The target is an Imm6 family immunity protein from Bacillales.

Target sequence: MDQFNNLSVDAKVVYLLSLSESIIPNISQSAGYKIAVESLEEAWKWVKFKNIEAHNLYLYLENMDEQDIMTYTQLEDDCDKEKVWICIGNALAYIIREAYHYEKKAIFLKKLRVLMMRQLKVL

Starting antibody Fv, numbered sequentially along each chain: VH: EVQLVQSGAEVKKPGSSVKVSCKASGGFFFALPINWVRQAPGQGLEWMGGIIPIIGIPNYAQKFQGRVTITADESTSTAYMELSSLRSEDTAVYFCARPIKHHKKRGAIWGQGTMVTVSS VL: QSVLTQPPSASGTPGLRVTISCSGSSSIIGNNHINWYQHLPGTAPKLLIHSNNKRPSGVPDRFSGSKSGTSASLAISGLQSEDEADYYCAAQDYSLLTVVFGGGTKLTVL

Predicted complex (target, then binder):
Amino acid sequence: MDQFNNLSVDAKVVYLLSLSESIIPNISQSAGYKIAVESLEEAWKWVKFKNIEAHNLYLYLENMDEQDIMTYTQLEDDCDKEKVWICIGNALAYIIREAYHYEKKAIFLKKLRVLMMRQLKVL
Amino acid sequence: EVQLVQSGAEVKKPGSSVKVSCKASGGFFFALPINWVRQAPGQGLEWMGGIIPIIGIPNYAQKFQGRVTITADESTSTAYMELSSLRSEDTAVYFCARPIKHHKKRGAIWGQGTMVTVSS
Amino acid sequence: QSVLTQPPSASGTPGLRVTISCSGSSSIIGNNHINWYQHLPGTAPKLLIHSNNKRPSGVPDRFSGSKSGTSASLAISGLQSEDEADYYCAAQDYSLLTVVFGGGTKLTVL
């Protein structure tokens, strides 16, 4: 845990995604497996390219159509498979949190760049 | 099953603050939103704000921006709503609520409510 | 003032149909799912309609919802005396970051 806490955000995300990929085959026969796989694929795109909206990642965890990890966790009857769902859900939740923080920081930096460009034009 | 248990009733003086707690049992406490809604006597339901605990970034109704603070403590599965600079019109029952995530049951789970009375 | 406007009261006759309106801007009504809650003061609100027109399990089919443009509507057919309650529309962004309630409608069954 201490070694994990010393990692950069991107390294933490990669670590969690790698762990999630190692355990996801255990739920390959469960309802919602395709949604779980897709959520990891989108999270990989986010860490690599930062081109996925945090909100769209969140919808894999919870949405109105009940096609989400939280619903499939509740549908899972097998205790060991439920633990896999919970682990993947927690990993995705961490990644979603970092994606929202990234978007907030990016908005701030964009505003700062506009202000600095105004100052440079005046000079 | 899943329950939301709120802290007890409070009597406060104008100008003070109140902090109401909402303890969740079971499930994905951290992934579902916790919303705060109040109802003053003879008034309708009024949304104050909410938080998705694992995201940790609250969203506030504009009316309460600057007076309300919503937080969540993952270690205790507890959300908090703090309202500062209390006025008599803040006298209300305060509820926390979160959606039920279940294929056979839809809706929201509501806490029992916390009566806050603001009087001198 | 609520950004979702409901009539403060409505009345209906047992066995007949009543509708309750909920008006707002196109950005609020058009961009969000509309929920309807039944509320008896002193109790927790009960969800009647989610996603504009869908009933949760256990809600009788005499409750129905609709949405069009800047307006949403709750309809109660076969009105019963136990339907006397307060009714709220709510606009819910399913990022779950914002919820807006209407002012509520007190329904009286005569």
């Amino acid at each position: 845990m201490d070694q994990f806490n010393n990692l950069s955000v991107d390294a933490k995300v990669v670590y969690l995604l790698s762990l999630s990929e190692s355990i996801i085959p255990n739920i390959s026969q469960s309802a919602g497996y395709k949604i779980a796989v897709e959520s990891l694929e989108e999270a990989w795109k986010w860490v690599k390219f930062k081109n996925i909206e945090a909100h769209n990642l969140y919808l894999y965890l919870e949405n109105m159509d009940e096609q989400d990890i939280m619903t499939y966790t509740q549908l899972e009857d097998d205790c060991d498979k439920e633990k896999v769902w919970i682990c993947i859900g927690n990993a995705l939740a961490y990644i979603i949190r970092e994606a929202y923080h990234y978007e907030k920081k990016a908005i701030f930096l964009k505003k700062l760049r506009v202000l600095m460009m105004r100052q440079l034009k005046v000079l | 099953e899943v329950q939301l248990v709120q802290s007890g009733a409070e009597v406060k003086k104008p100008g003070s603050s109140v902090k109401v707690s909402c303890k969740a049992s079971g499930g994905f406490f951290f992934a579902l939103p916790i919303n705060w809604v109040r109802q003053a006597p003879g008034q309708g339901l009024e949304w104050m704000g909410g938080i998705i605990p694992i995201i940790g970034i609250p969203n506030y109704a504009q009316k309460f921006q600057g007076r309300v603070t919503i937080t969540a403590d993952e270690s205790t599965s507890t959300a908090y709503m703090e309202l500062s600079s209390l006025r008599s019109e803040d006298t209300a029952v305060y509820f926390c609520a979160r959606p039920i995530k279940h294929h056979k049951k839809r809706g929201a789970i509501w806490g029992q409510g916390t009566m806050v009375t603001v009087s001198s | 003032q609520s950004v979702l406007t409901q009539p403060p009261s409505a009345s209906g006759t047992p066995g007949l149909r009543v509708t309750i309106s909920c008006s707002g801007s196109s950005s609020i009504i058009g961009n969000n799912h509309i929920n309807w809650y039944q509320h008896l003061p002193g109790t927790a609100p009960k969800l009647l309609i989610h996603s504009n027109n869908k009933r949760p399990s256990g809600v009788p089919d005499r409750f129905s919802g609709s949405k069009s443009g800047t307006s949403a509507s709750l309809a109660i057919s076969g009105l019963q005396s136990e339907d006397e309650a307060d009714y709220y529309c709510a606009a819910q962004d399913y990022s779950l970051l914002t919820v807006v309630f209407g002012g509520g409608t007190k329904l009286t069954v005569l």

Every structure and outcome here is a model's prediction, not a laboratory measurement.

We begin with A31P in VH CDR1, plus I54T and I55R in VH CDR2. This design underperforms the starting antibody in silico. Neither settles into a reliable position on the target, so contacts cannot explain the difference. The starting antibody remains the current lead.

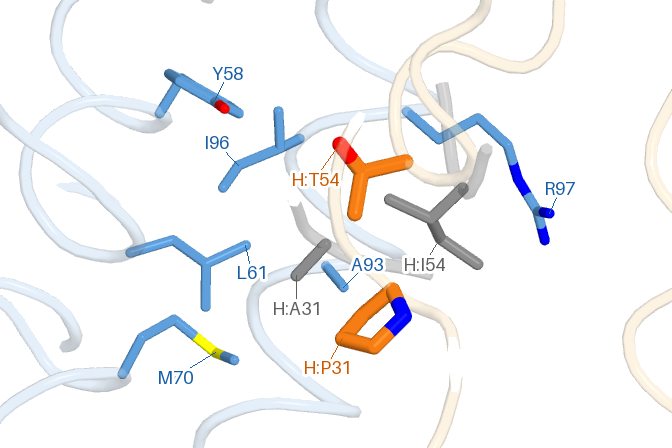
VH I54T and A31P near target Tyr58, Leu61, Met70 and Ile96, with old side chains gray, new ones orange and target residues blue. Only one of the repeated predictions is pictured each time, with dashes for its possible hydrogen bonds; the text counts only contacts that most of the models share.

Next come VH I55F and, in CDR3 of the same chain, K101F and H103G. Predicted affinity decreases. Aromatic bulk replaces an aliphatic and a charged side chain, but the placement is still too uncertain to interpret.

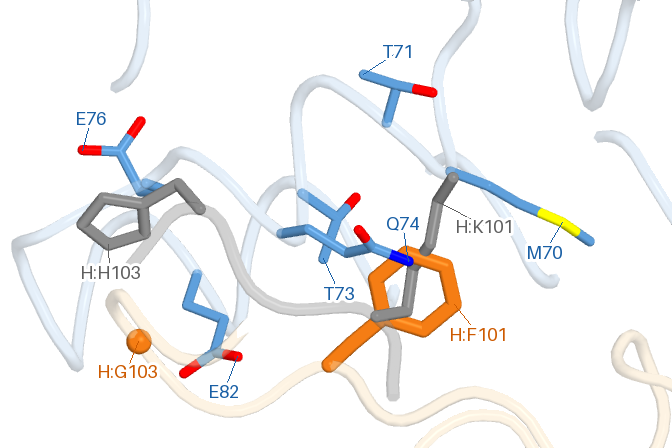
VH K101F and H103G near target Met70, Thr71 and Gln74, with the old binder laid onto the new pose.

With F28I and L32I in VH CDR1, alongside VH K101L, we get a poorer predicted binder. These aliphatic substitutions yield no dependable pose to explain why, and we keep the starting sequence.

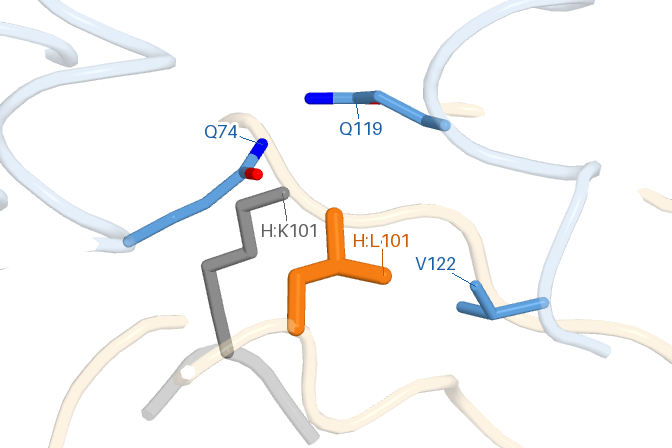
VH K101L near target Gln74, Gln119 and Val122, with the old binder laid onto the new pose.

Now take VH L32F, VH I57T in CDR2, and VL L96F in CDR3. Predicted affinity increases sharply, and this becomes the current lead. A defined interface appears: VH Phe32 rests against target Met70, VL Phe96 lies across target Glu62, Asn63 and Met64, and VH Thr57 grazes target Lys104. The broad rings plausibly anchor the antibody near the two methionines, though the credit belongs to all three mutations together.

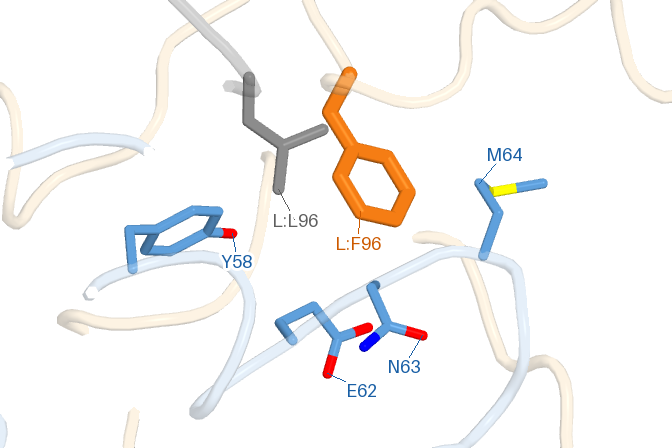
VL L96F with target Tyr58, Glu62, Asn63 and Met64.

On that background, we try VH F30G and I54Q with the VL framework mutation H50Y. The design is predicted to bind far worse, and the pose becomes uncertain again. In the current lead, VH Phe30 leans on target Ala93, VH Ile54 nestles among target Tyr58, Ala93, Ile96 and Arg97, and VL His50 only brushes target Glu66. Deleting a ring and putting a polar amide into that largely hydrophobic patch are the likely costs.

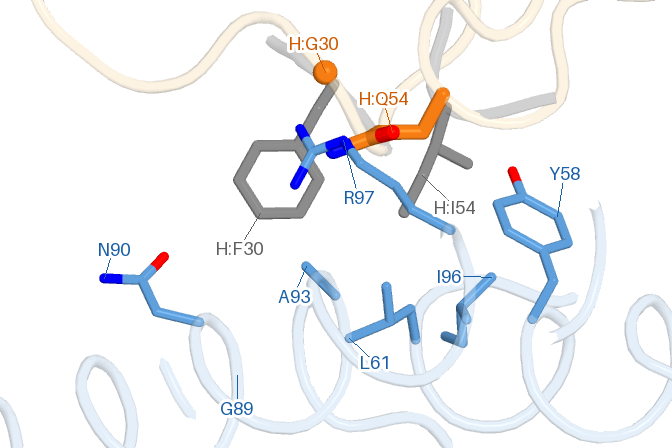
VH I54Q and F30G near target Tyr58, Ala93, Ile96 and Arg97, with the variant laid onto the earlier design's pose.

Pairing VH F30Y with H33I in VL CDR1 leaves predicted affinity essentially unchanged. VH Tyr30 keeps the contact with target Ala93 and adds a hydrogen bond to target Asn90, while VL Ile33 meets target Met64 as the histidine did. The new bond may merely replace one to water. The current lead stays.

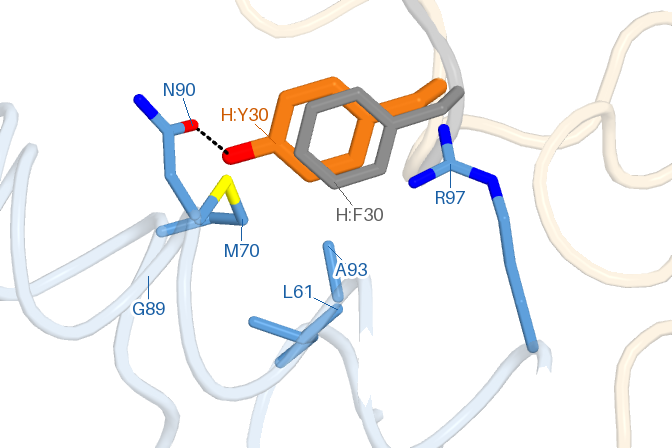
VH F30Y with target Leu61, Asn90 and Ala93.

VH F32W, VH I52F in CDR2, and VL Y94Q in CDR3 together give a much poorer predicted binder, with no reliable placement. Previously, VH Phe32 sat against target Met70 and VH Ile52 against target Tyr58, while VL Tyr94 skimmed target Leu59, Met64 and Asp65. Enlarging both VH side chains may crowd the interface, although the lost tyrosine could also matter.

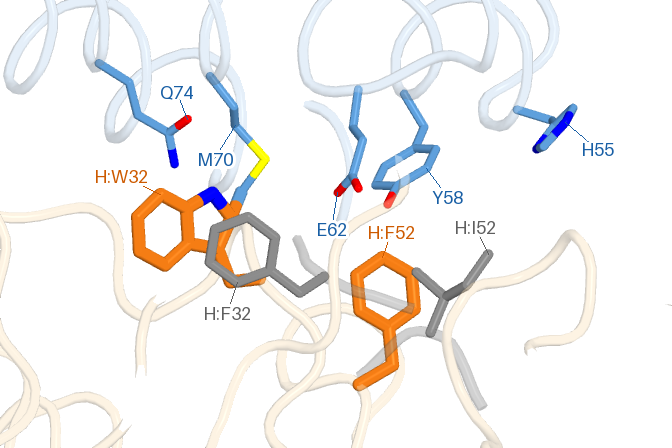
VH F32W and I52F near target Tyr58, Glu62 and Met70.

The combination of VH F30W, VH F32V and VL Y94W underperforms badly in silico. Here too the pose is unresolved. Valine may be too short to cover target Met70, and the tryptophans may fit poorly by target Ala93 and Leu59. With both a larger and a smaller residue at VH 32 appearing in weaker predicted binders, shape may matter there, though neither was tested alone.

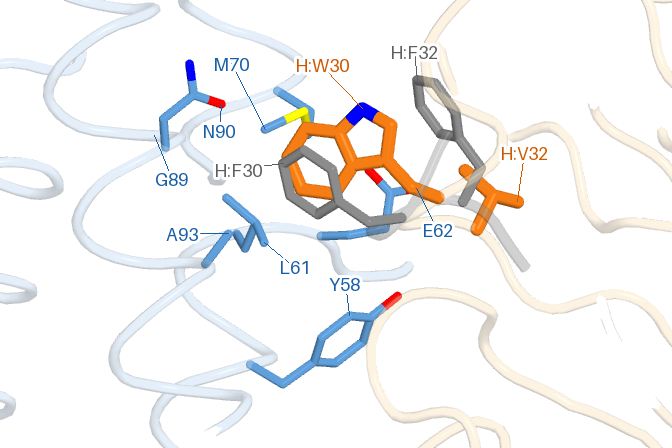
VH F30W and F32V near target Leu61, Met70 and Ala93.

Consider VH A31Y with K104Q in VH CDR3. This design is expected to be a weaker binder. Like the alanine, VH Tyr31 contacts target Leu61 and Met70 and hydrogen-bonds through its backbone to target Tyr58. It also reaches target Ala93 and hydrogen-bonds to Asn90. Meanwhile, VH Gln104 loses the lysine's charge and most of its contact with target Leu75. That loss near an acidic stretch may outweigh the gains, or the tyrosine may be a strained fit.

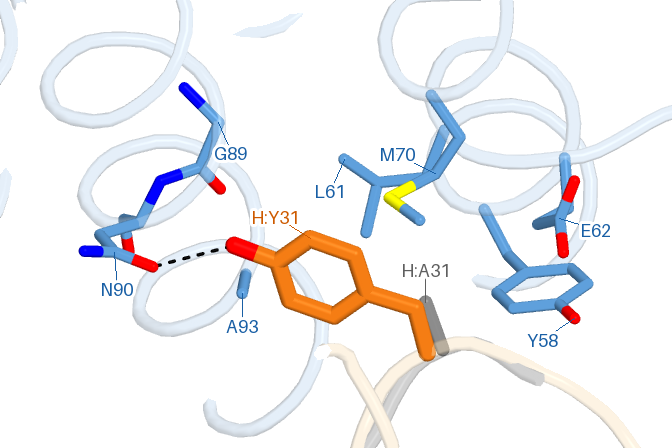
VH A31Y with target Tyr58, Leu61, Met70, Asn90 and Ala93.

We turn to VL, with H33Y in CDR1 and Q92E and S95N in CDR3. The design outperforms the current lead in silico and replaces it. VL Tyr33 retains the contact with target Met64 and adds a hydrogen bond to target Asp65. VL Asn95 makes a backbone hydrogen bond to target His55, which the serine simply rested against, while VL Glu92 gives up the glutamine's contact with Met64. VH CDR3 also trades some contacts with target Glu66 for ones with Thr71 and Asn63. The tyrosine, able to pack and donate a hydrogen bond, is a plausible contributor.

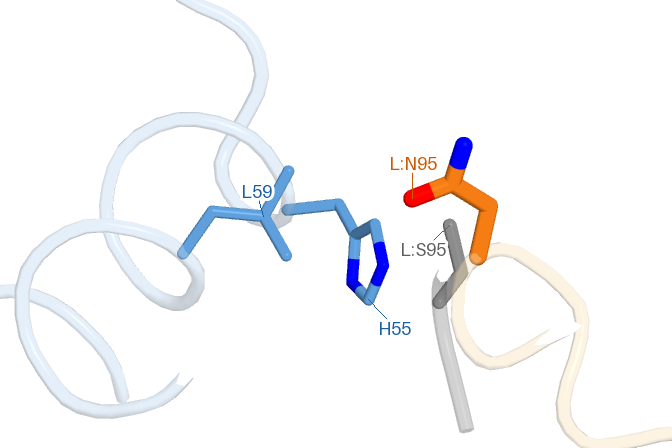
VL S95N with target His55 and Leu59.

Adding VH A31V and, in CDR2, G56E increases predicted affinity, and both are carried forward. VH Val31 preserves the alanine's contacts with target Tyr58, Leu61 and Met70, perhaps filling the space more fully. Where glycine hardly reached target Lys104, VH Glu56 forms a salt bridge with it and a hydrogen bond to target His101. Either change could be responsible.

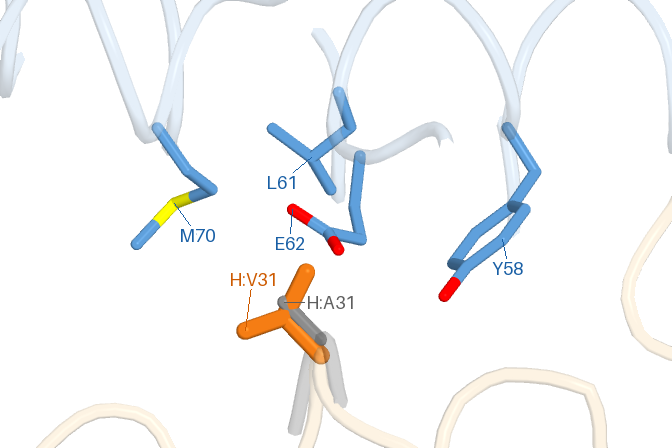
VH A31V with target Tyr58, Leu61, Glu62 and Met70.

With VH F32K and I55L, the antibody is predicted to bind worse. VH Lys32 forms a salt bridge with target Glu62 but loses the ring's packing against Glu62 and Met70. VH residue 55 moves from target Tyr100 and Lys104 to target Ala54, His55 and Tyr58, and VH CDR3 loses polar contacts with target Glu62, Glu66 and Gln74. An exposed ion pair may be poor compensation for uncovering the methionine. We keep the current lead.

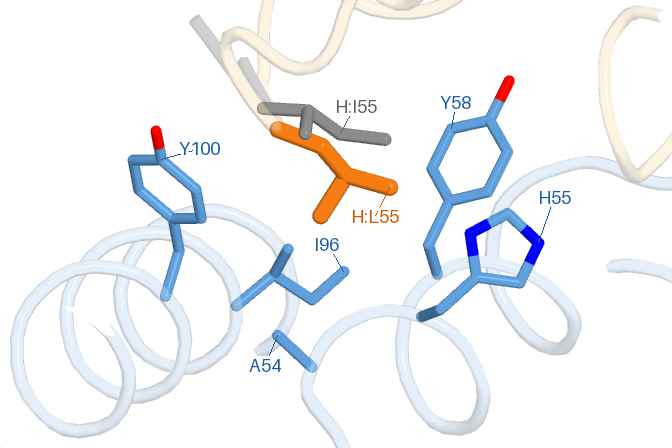
VH I55L with target Ala54, His55, Tyr58 and Tyr100.

VH I55L returns, now with VH P99R and VL L97K, both in CDR3 loops. This is a better predicted binder and becomes the current lead. VH Leu55 again settles against target Ala54, His55 and Tyr58, and now its backbone and VH Thr57 both hydrogen-bond to target Tyr100. VH Arg99 and VL Lys97 just reach target Glu62 and His55, respectively, where their predecessors made no lasting contact. Added positive charge may suit this acidic surface. The same VH CDR3 contacts disappear as in the previous design, which points to F32K as the likelier liability there.

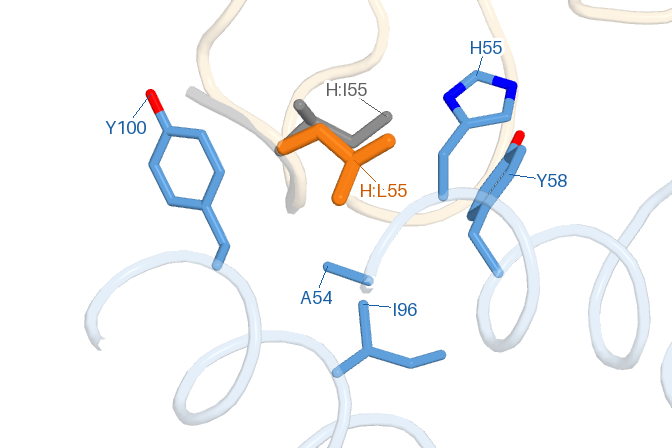
VH I55L with target Ala54, His55, Tyr58, Ile96 and Tyr100.

Now we combine VH T57P, VL Y33W and, in VL CDR2, S51R. Predicted affinity decreases steeply, so none is kept. VH Pro57 touches target Tyr100 but cannot supply threonine's hydrogen bond, and VL Trp33 keeps target Met64 but loses the bond to Asp65. VL Arg51 bonds to the target backbone at Asp65 as well as Met64, which serine already reached. Elsewhere, VH Leu55 loses its bond to target Tyr100, and VH Lys104 its salt bridge to target Asp77. Removing the hydroxyls and stiffening VH CDR2 may together unsettle the interface.

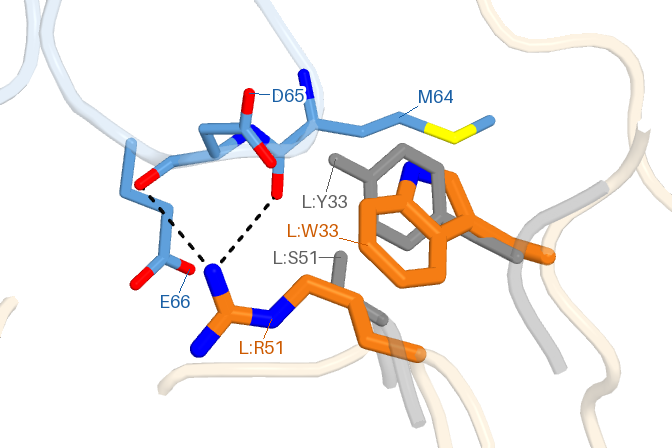
VL Y33W and S51R with target Met64, Asp65 and Glu66.

The best design overall is expected to be a much stronger binder than the start. It carries VH A31V, L32F, I55L, G56E, I57T and P99R, with VL H33Y, Q92E, S95N, L96F and L97K.

Its sequence: VH: EVQLVQSGAEVKKPGSSVKVSCKASGGFFFVFPINWVRQAPGQGLEWMGGIIPILETPNYAQKFQGRVTITADESTSTAYMELSSLRSEDTAVYFCARRIKHHKKRGAIWGQGTMVTVSS VL: QSVLTQPPSASGTPGLRVTISCSGSSSIIGNNYINWYQHLPGTAPKLLIHSNNKRPSGVPDRFSGSKSGTSASLAISGLQSEDEADYYCAAEDYNFKTVVFGGGTKLTVL

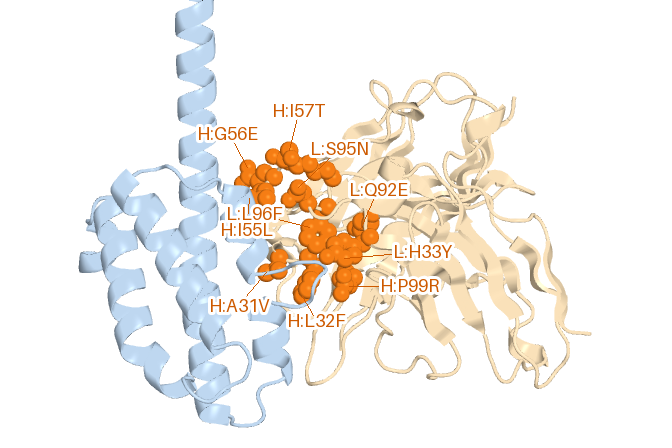
The final complex, with the target pale blue, the binder pale orange and side chains that differ from the start as orange spheres.

So what does this target want? The predictions favor a hydrophobic core: phenylalanines at VH 32 and VL 96 against target Met70 and Met64, a ring at VH 30 by target Ala93, and aliphatic residues at VH 31, 52, 54 and 55 around target Tyr58. At the edges, they favor hydroxyls at VL 33 and VH 57 for target Asp65 and Tyr100. They also favor a basic VH CDR3, where Lys101 pairs with target Glu62 and Asp68, Lys104 with target Asp77, and Arg106 with target Glu66.

With the caveat that these mutations came in groups, the predictions argue against tryptophan at the aromatic positions tested, polar or charged replacements at VH 32 and 54, and proline at VH 57. Extra hydrogen bonds to target Asn90 bring no evident predicted gain.